Researcher: The target is excisionase from Pseudomonadota: MKNDYSIKNEVPAQSTLLSTRYVRLKLFSELTGYSVKALQRKIEDGIWREGQEYLRGPDGRILVDVLGYDKWVQS

The starting minibinder is: SEDDDDDERRIIAILRELRRQFGRRFFRQFPPSEILYNLHLIVRQKDPRAAARRLFRAAARSPEAFRAFRRELERELAQ

Computed backbone of the complex, before any changes:
């Protein structure tokens, strides 16, 4: 019986593209055409959830997960 | 960092030019991650303005041409 440890040794591809996955709110606004205010409302109203469509850093800054957004749009 | 902020400013400038030329319709054809990845490749090219013009032309032709352009940029950076 093989344990799962050997499978978990793979380097995640996401770590090599972190700057192209997580973007500040202003950049995401430019990428999509949503206003910053509209994006803030999605967060405030609970339409987007931390860990799904965005992360909040210790400095309070929002980082939008563009892959999480893709899943949200197709949901 | 200062380098990340400079890259972000360059990417935003290119995005605004794309929006001006192609409108919101262009951005709805692609996931934001795909657009963003292409722009990060473009800012690392020897002549980012020329690379951006090539991207604009590919986008005008088809989504397939836009995606093929990404592969070309990757090959050029790997060389």
């Amino acid at each position: 019986m093989k344990n799962d440890y050997s499978i978990k040794n793979e380097v995640p591809a996401q770590s090599t593209l972190l700057s192209t996955r997580y973007v500040r709110l202003k950049l995401f606004s430019e990428l999509t055409g949503y206003s910053v205010k509209a994006l803030q409302r999605k967060i405030e109203d609970g339409i987007w959830r931390e860990g799904q469509e965005y992360l909040r850093g210790p400095d309070g800054r929002i980082l939008v997960d563009v892959l999480g957004y893709d899943k949200w749009v197709q949901s | 960092s200062e380098d990340d902020d400079d890259d972000e400013r360059r990417i935003i400038a290119i995005l605004r030019e794309l929006r001006r030329q192609f409108g919101r319709r262009f951005f709805r054809q692609f996931p934001p991650s795909e657009i963003l990845y292409n722009l990060h490749l473009i800012v690392r090219q020897k002549d980012p303005r020329a690379a951006a013009r090539r991207l604009f032309r590919a986008a005008a032709r088809s989504p397939e041409a836009f995606r093929a352009f990404r592969r070309e940029l990757e090959r050029e950076l790997a060389q």

Modeller: Every structure and outcome discussed here is a computed prediction rather than a measurement.

Researcher: How does the E8H design compare with the starting sequence in affinity?

Modeller: It is predicted to fall short. Glu8, in the binder's first helix, forms a salt bridge with target Arg24 and rests against target Leu27. With histidine, the binder cannot be placed reliably, so losing the negative charge is only a plausible explanation.

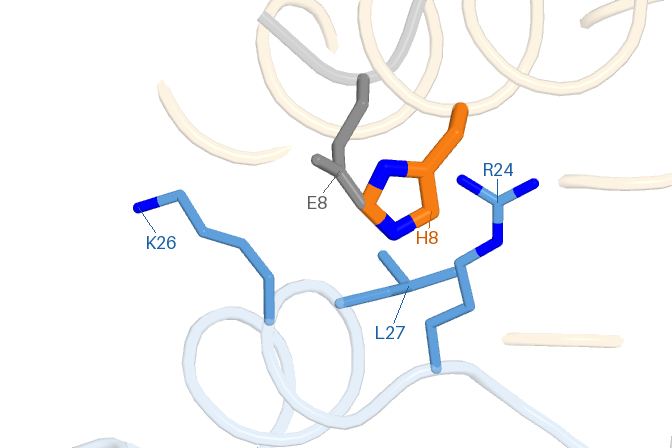
E8H beside target Arg24, Lys26 and Leu27, with the old side chain gray, the new one orange and target residues blue. Each close-up shows one of several predicted models, with close polar atoms joined by dashes; only those that persist from model to model count as bonds in the text.

Researcher: How does L36F look for binding?

Modeller: Poor; predicted binding deteriorates. Leu36, in the binder's third helix, lies against target Thr20, Val23 and Leu31. Phenylalanine yields no dependable model of the complex. It is also hydrophobic, but its ring may be too bulky here.

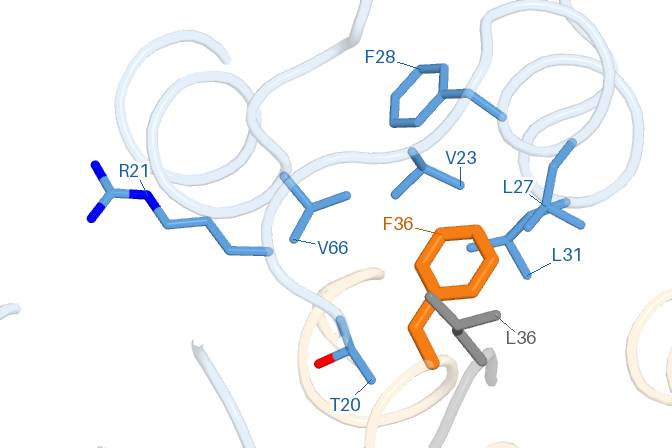
L36F among target residues including Thr20, Val23 and Leu31.

Researcher: What is the expected affinity change for R19Q?

Modeller: None to speak of, so arginine stays. Arg19, in the binder's first helix, leans on target Glu30 and hydrogen-bonds to its backbone. Glutamine keeps only the hydrogen bond, while the binder shifts, bringing its Ile11 against target Leu27 and its Pro63 against target Tyr5. These gains may offset the loss.

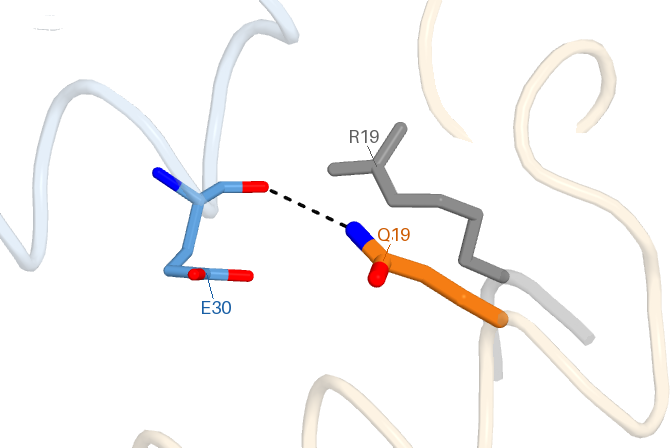
R19Q near target Glu30, with the old binder laid onto the new pose.

Researcher: Does E8D bind less well than the parent sequence, the best so far?

Modeller: Yes, less well in the prediction. Aspartate keeps the salt bridge to target Arg24 but, one carbon shorter, leaves target Leu27. The binder moves and gains contacts, including a salt bridge from its Asp5 to target Arg61, which apparently do not compensate.

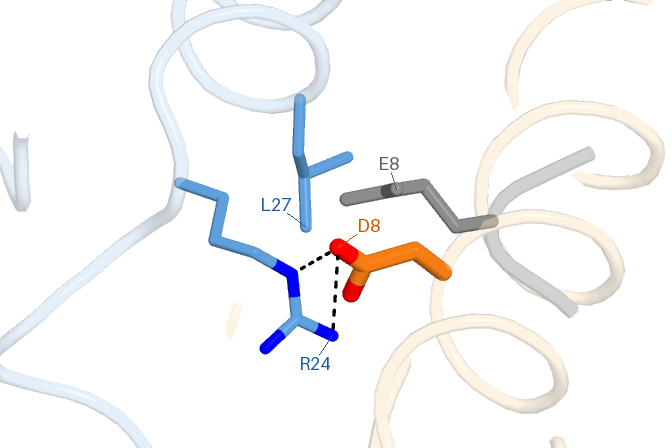
E8D beside target Arg24 and Leu27.

Researcher: How does R16W compare with the parent sequence?

Modeller: Its predicted affinity falls short. Arg16, in the binder's first helix, lies along target Glu30 and pairs with its charge. Tryptophan finds no lasting contact. Although the binder shifts its Ile11 and Leu36 onto target Leu27, the lost salt bridge probably matters more.

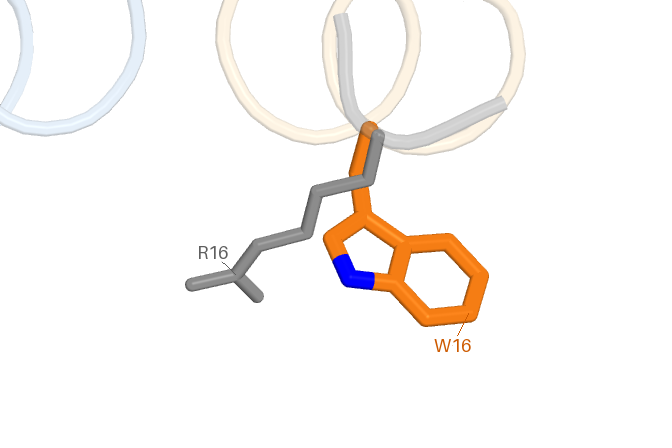
R16W, with the old binder laid onto the new pose and no target residue close enough to draw.

Researcher: How does P32A look for binding?

Modeller: Promising: predicted binding improves, and this becomes the parent sequence. Pro32, in the binder's third helix, touches target Phe28, Leu31, Val66 and Tyr69. Alanine keeps only Leu31 and Tyr69, and binder Ser33 leaves target Val66, but the backbones of Ala32 and Ser33 now hydrogen-bond to target Asp70. Unlike proline, alanine has a backbone NH to offer a carboxylate, which may explain the gain.

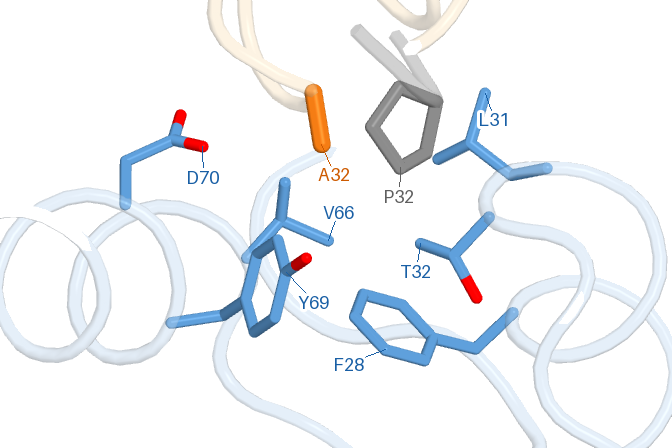
P32A near target residues including Phe28, Leu31, Val66, Tyr69 and Asp70.

Researcher: What affinity change is expected for H40Y?

Modeller: Essentially none, so histidine stays. His40, in the binder's third helix, sits against target Thr20. In a shifted pose, tyrosine keeps that contact, touches target Ser19 and hydrogen-bonds to its backbone. Extra contacts need not improve a design.

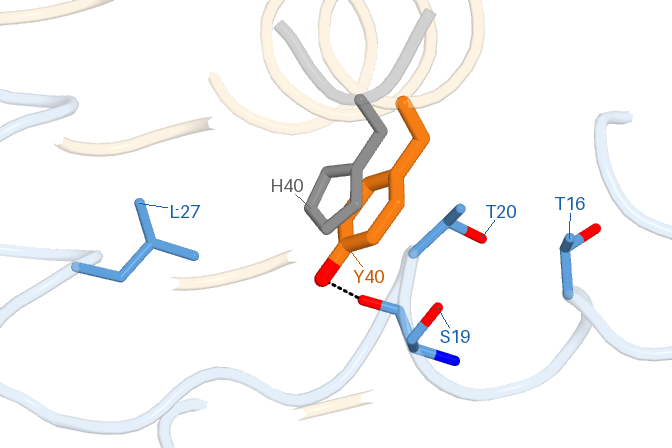
H40Y near target Thr16, Ser19, Thr20 and Leu27.

Researcher: Does E8I bind less well than the parent sequence?

Modeller: Yes, modelled binding is weaker. Isoleucine holds neither of glutamate's partners, target Arg24 and Leu27, and binder Ile12 also loses Leu27. A branched hydrocarbon seems a poor replacement for a flexible acid beside arginine.

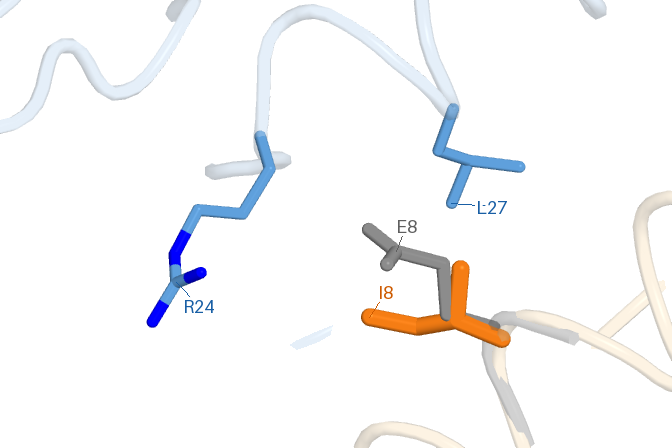
E8I beside target Arg24 and Leu27.

Researcher: How does L15F compare in affinity?

Modeller: It is predicted to trail the parent sequence. Leu15, in the binder's first helix, meets target Glu30 and Leu31, as does phenylalanine. However, the binder shifts: despite gains elsewhere, its Arg16 stops packing against target Glu30 and its Ala32 leaves target Leu31. The larger ring may disturb the fit.

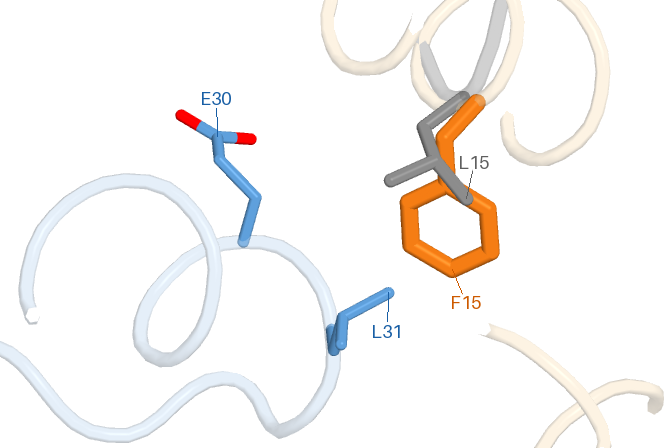
L15F beside target Glu30 and Leu31, with the old binder laid onto the new pose.

Researcher: How does Q45M look for binding?

Modeller: Unremarkable, with predicted binding unchanged, so it is not kept. The pose shifts, but neither glutamine nor methionine at this binder loop position touches the target consistently.

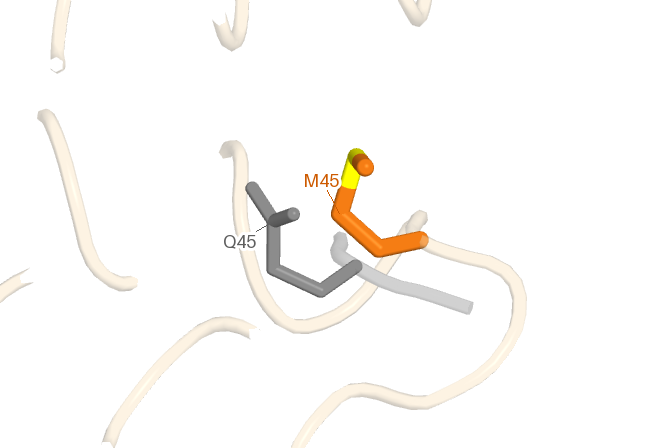
Q45M, with no target residue close enough to draw.

Researcher: What is the expected affinity change for L36A?

Modeller: A decrease. In the parent sequence, binder Leu36 contacts target Thr20; alanine meets target Leu31 instead. Binder Ser33 gains target Val66 and Leu67, while binder Ile12 loses target Lys26. With phenylalanine also faring worse, this site seems to suit a medium-sized side chain.

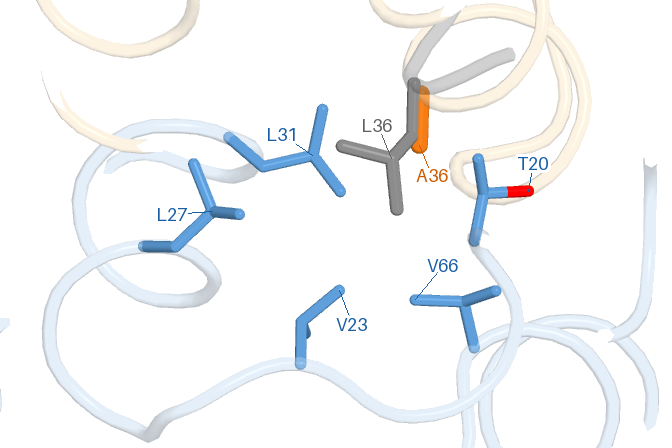
L36A among target residues including Thr20, Val23 and Leu31.

Researcher: Does L15I bind less well than the parent sequence?

Modeller: No, it is predicted to bind better and is carried forward with P32A. Isoleucine touches target Glu30 and Leu31, just as leucine does. Elsewhere, binder Ser33 and Leu36 gain target Val66, while binder Ala32 loses target Leu31. Branching nearer the backbone, without added bulk, may seat the helices better, though the local contacts do not explain the gain.

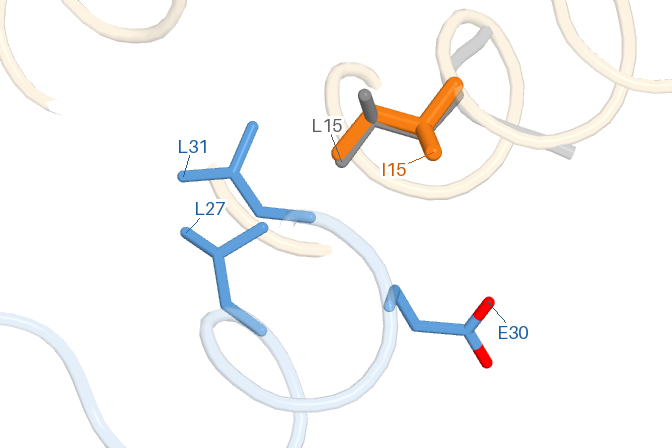
L15I beside target Leu27, Glu30 and Leu31.

Researcher: How does S33N compare with this new parent sequence?

Modeller: It falls far short in predicted affinity. Ser33, in the binder's third helix, touches target Val66 and Leu67 and hydrogen-bonds to target Asp70 through both backbone and side chain. Asparagine keeps everything except the side-chain bond, suggesting that serine's short hydroxyl is particularly well placed for that carboxylate.

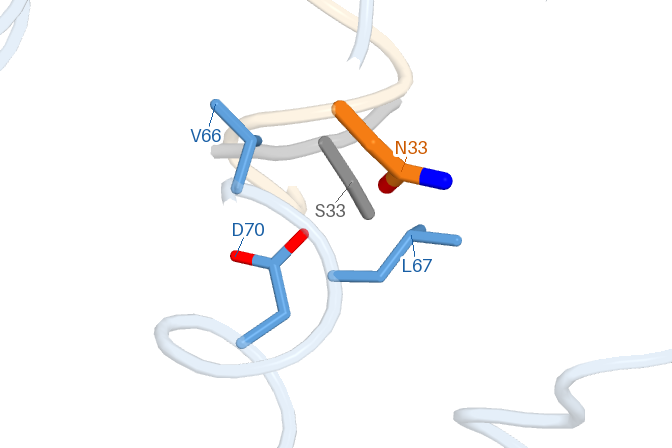
S33N beside target Val66, Leu67 and Asp70.

Researcher: How does I12Y look for binding?

Modeller: Very poor; predicted binding deteriorates sharply. Ile12, in the binder's first helix, nestles against target Lys26, Leu27 and Glu30. Tyrosine loses Lys26 and adds a hydrogen bond to the Leu27 backbone. Other contacts appear, but the salt bridges from binder Asp5 to target Arg24 and binder Arg16 to target Glu30 disappear. The large ring probably disrupts its neighbours' pairings.

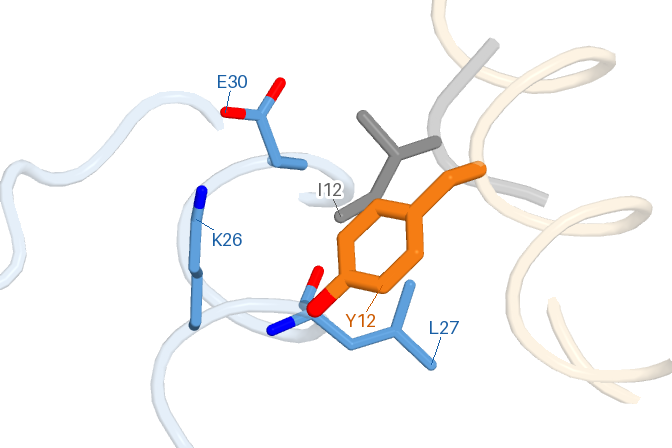
I12Y beside target Lys26, Leu27 and Glu30.

Researcher: What affinity change is expected for E8Q?

Modeller: A decrease. Glutamine is about the size of glutamate and still rests on target Leu27, but forms no salt bridge with target Arg24. Binder Leu36 also loses target Val23. This is the clearest suggestion that charge matters at binder position 8.

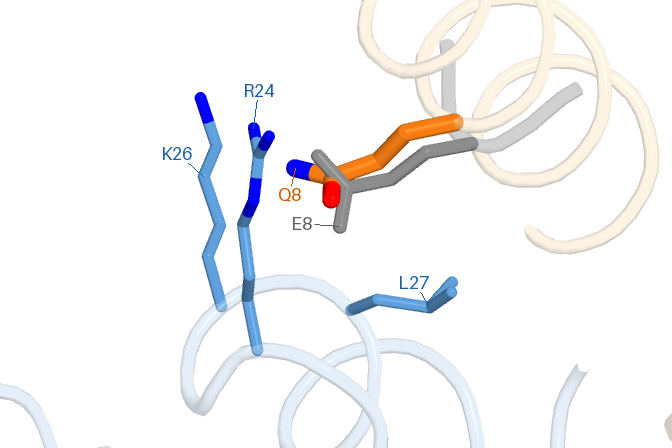
E8Q beside target Arg24, Lys26 and Leu27.

Researcher: Does E8D, now with P32A/L15I in place, bind less well than the parent sequence?

Modeller: No, about as well in the prediction, though glutamate stays. Here aspartate keeps both the salt bridge to target Arg24 and the contact with target Leu27, which it loses in the starting background. Holding both partners seems to be what counts, and whether the shorter acid can do so depends on the rest of the binder.

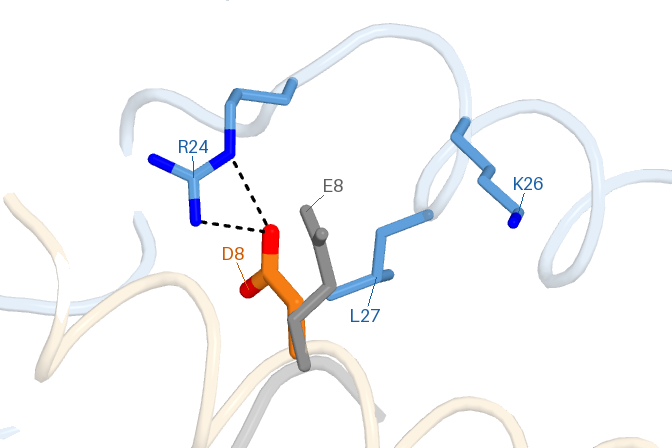
E8D beside target Arg24, Lys26 and Leu27.

Researcher: How does L36E compare with the parent sequence?

Modeller: Its computed affinity is far lower. Binder Leu36 now lies against target Thr20, Val23 and Val66. Glutamate keeps the first two in a shifted pose, but puts a charge on a largely nonpolar patch. Shedding water without gaining a salt bridge is probably costly.

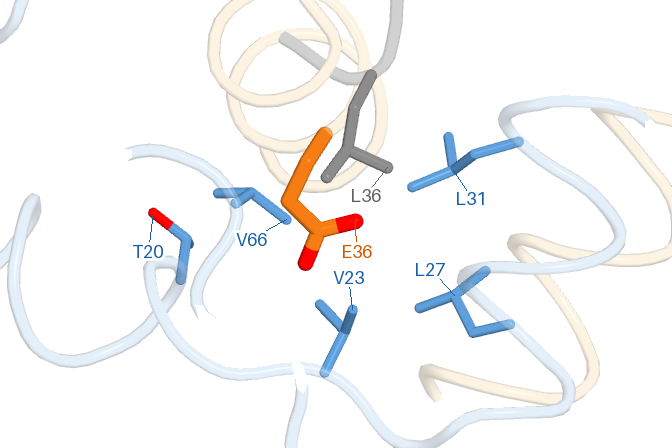
L36E among target residues including Thr20, Val23 and Val66.

Researcher: How does D3I look for binding?

Modeller: Promising: modelled binding improves, and the substitution is kept. Asp3, in the binder's N-terminal loop, has no stable partner, whereas isoleucine settles against target Thr20. The binder shifts, and its Leu36 loses target Val23 and Val66. A new nonpolar contact, perhaps with threonine's methyl group, may outweigh those losses.

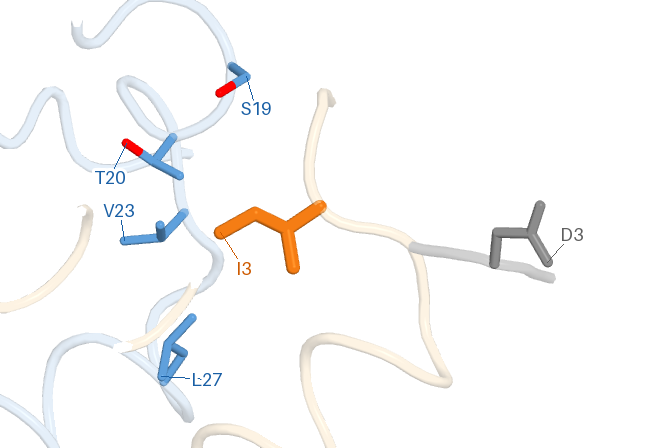
D3I near target Ser19, Thr20, Val23 and Leu27, with the old binder laid onto the new pose.

Researcher: What is the expected affinity change for D5E?

Modeller: None to speak of, so aspartate stays. Asp5, in the binder's first helix, forms a salt bridge with target Arg24, which the longer glutamate only grazes. A new hydrogen bond from the backbone of binder Ile3 to that arginine may compensate.

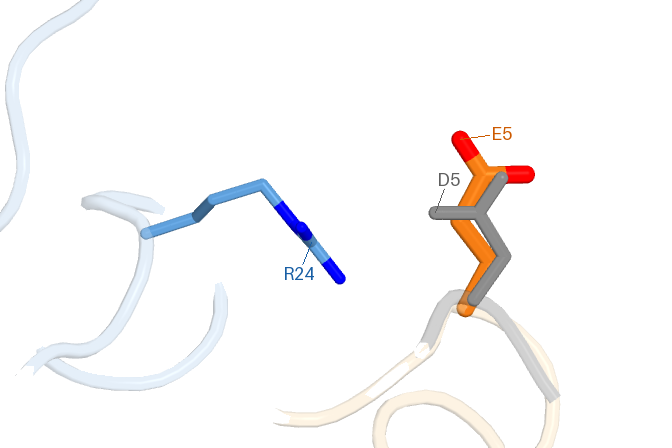
D5E beside target Arg24.

Researcher: Which design is best overall?

Modeller: D3I/L15I/P32A, which has a confidently modelled interface and is predicted to bind far better than the start: SEIDDDDERRIIAIIRELRRQFGRRFFRQFPASEILYNLHLIVRQKDPRAAARRLFRAAARSPEAFRAFRRELERELAQ

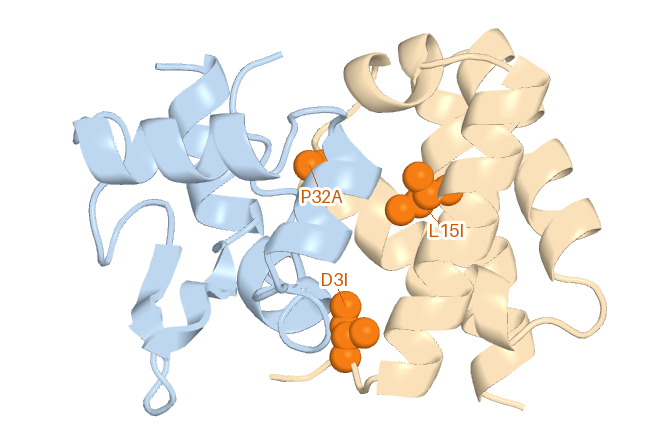
The final complex, with the target pale blue, the binder pale orange and the D3I/L15I/P32A side chains as orange spheres.

Researcher: What does this target want from a binder?

Modeller: The predictions favor a first helix with compact hydrophobic residues flanked by complementary charges. Binder Ile12 and Ile15 cover target Leu27, Glu30 and Leu31. Binder Asp5 and Glu8 pair with target Arg24, and binder Arg16 and Arg19 with target Glu30. Position 8 does best with an acid that also reaches target Leu27, whereas position 5 tolerates glutamate and position 19 glutamine.

In the binder's third helix, they favor a free backbone NH at position 32 and serine at 33, both donating hydrogen bonds to target Asp70. Binder Leu36 supplies a medium-sized nonpolar side chain at target Thr20, joined by histidine or tyrosine at 40 and isoleucine at loop position 3. Binder Ile35 and Tyr37 also make contact, but their preferences are untested.

The predictions argue against large aromatics at binder positions 12, 15, 16 and 36, removing the charge at 8, and shrinking 36 to alanine. The heaviest predicted penalties come from tyrosine at 12, asparagine at 33 and glutamate at 36.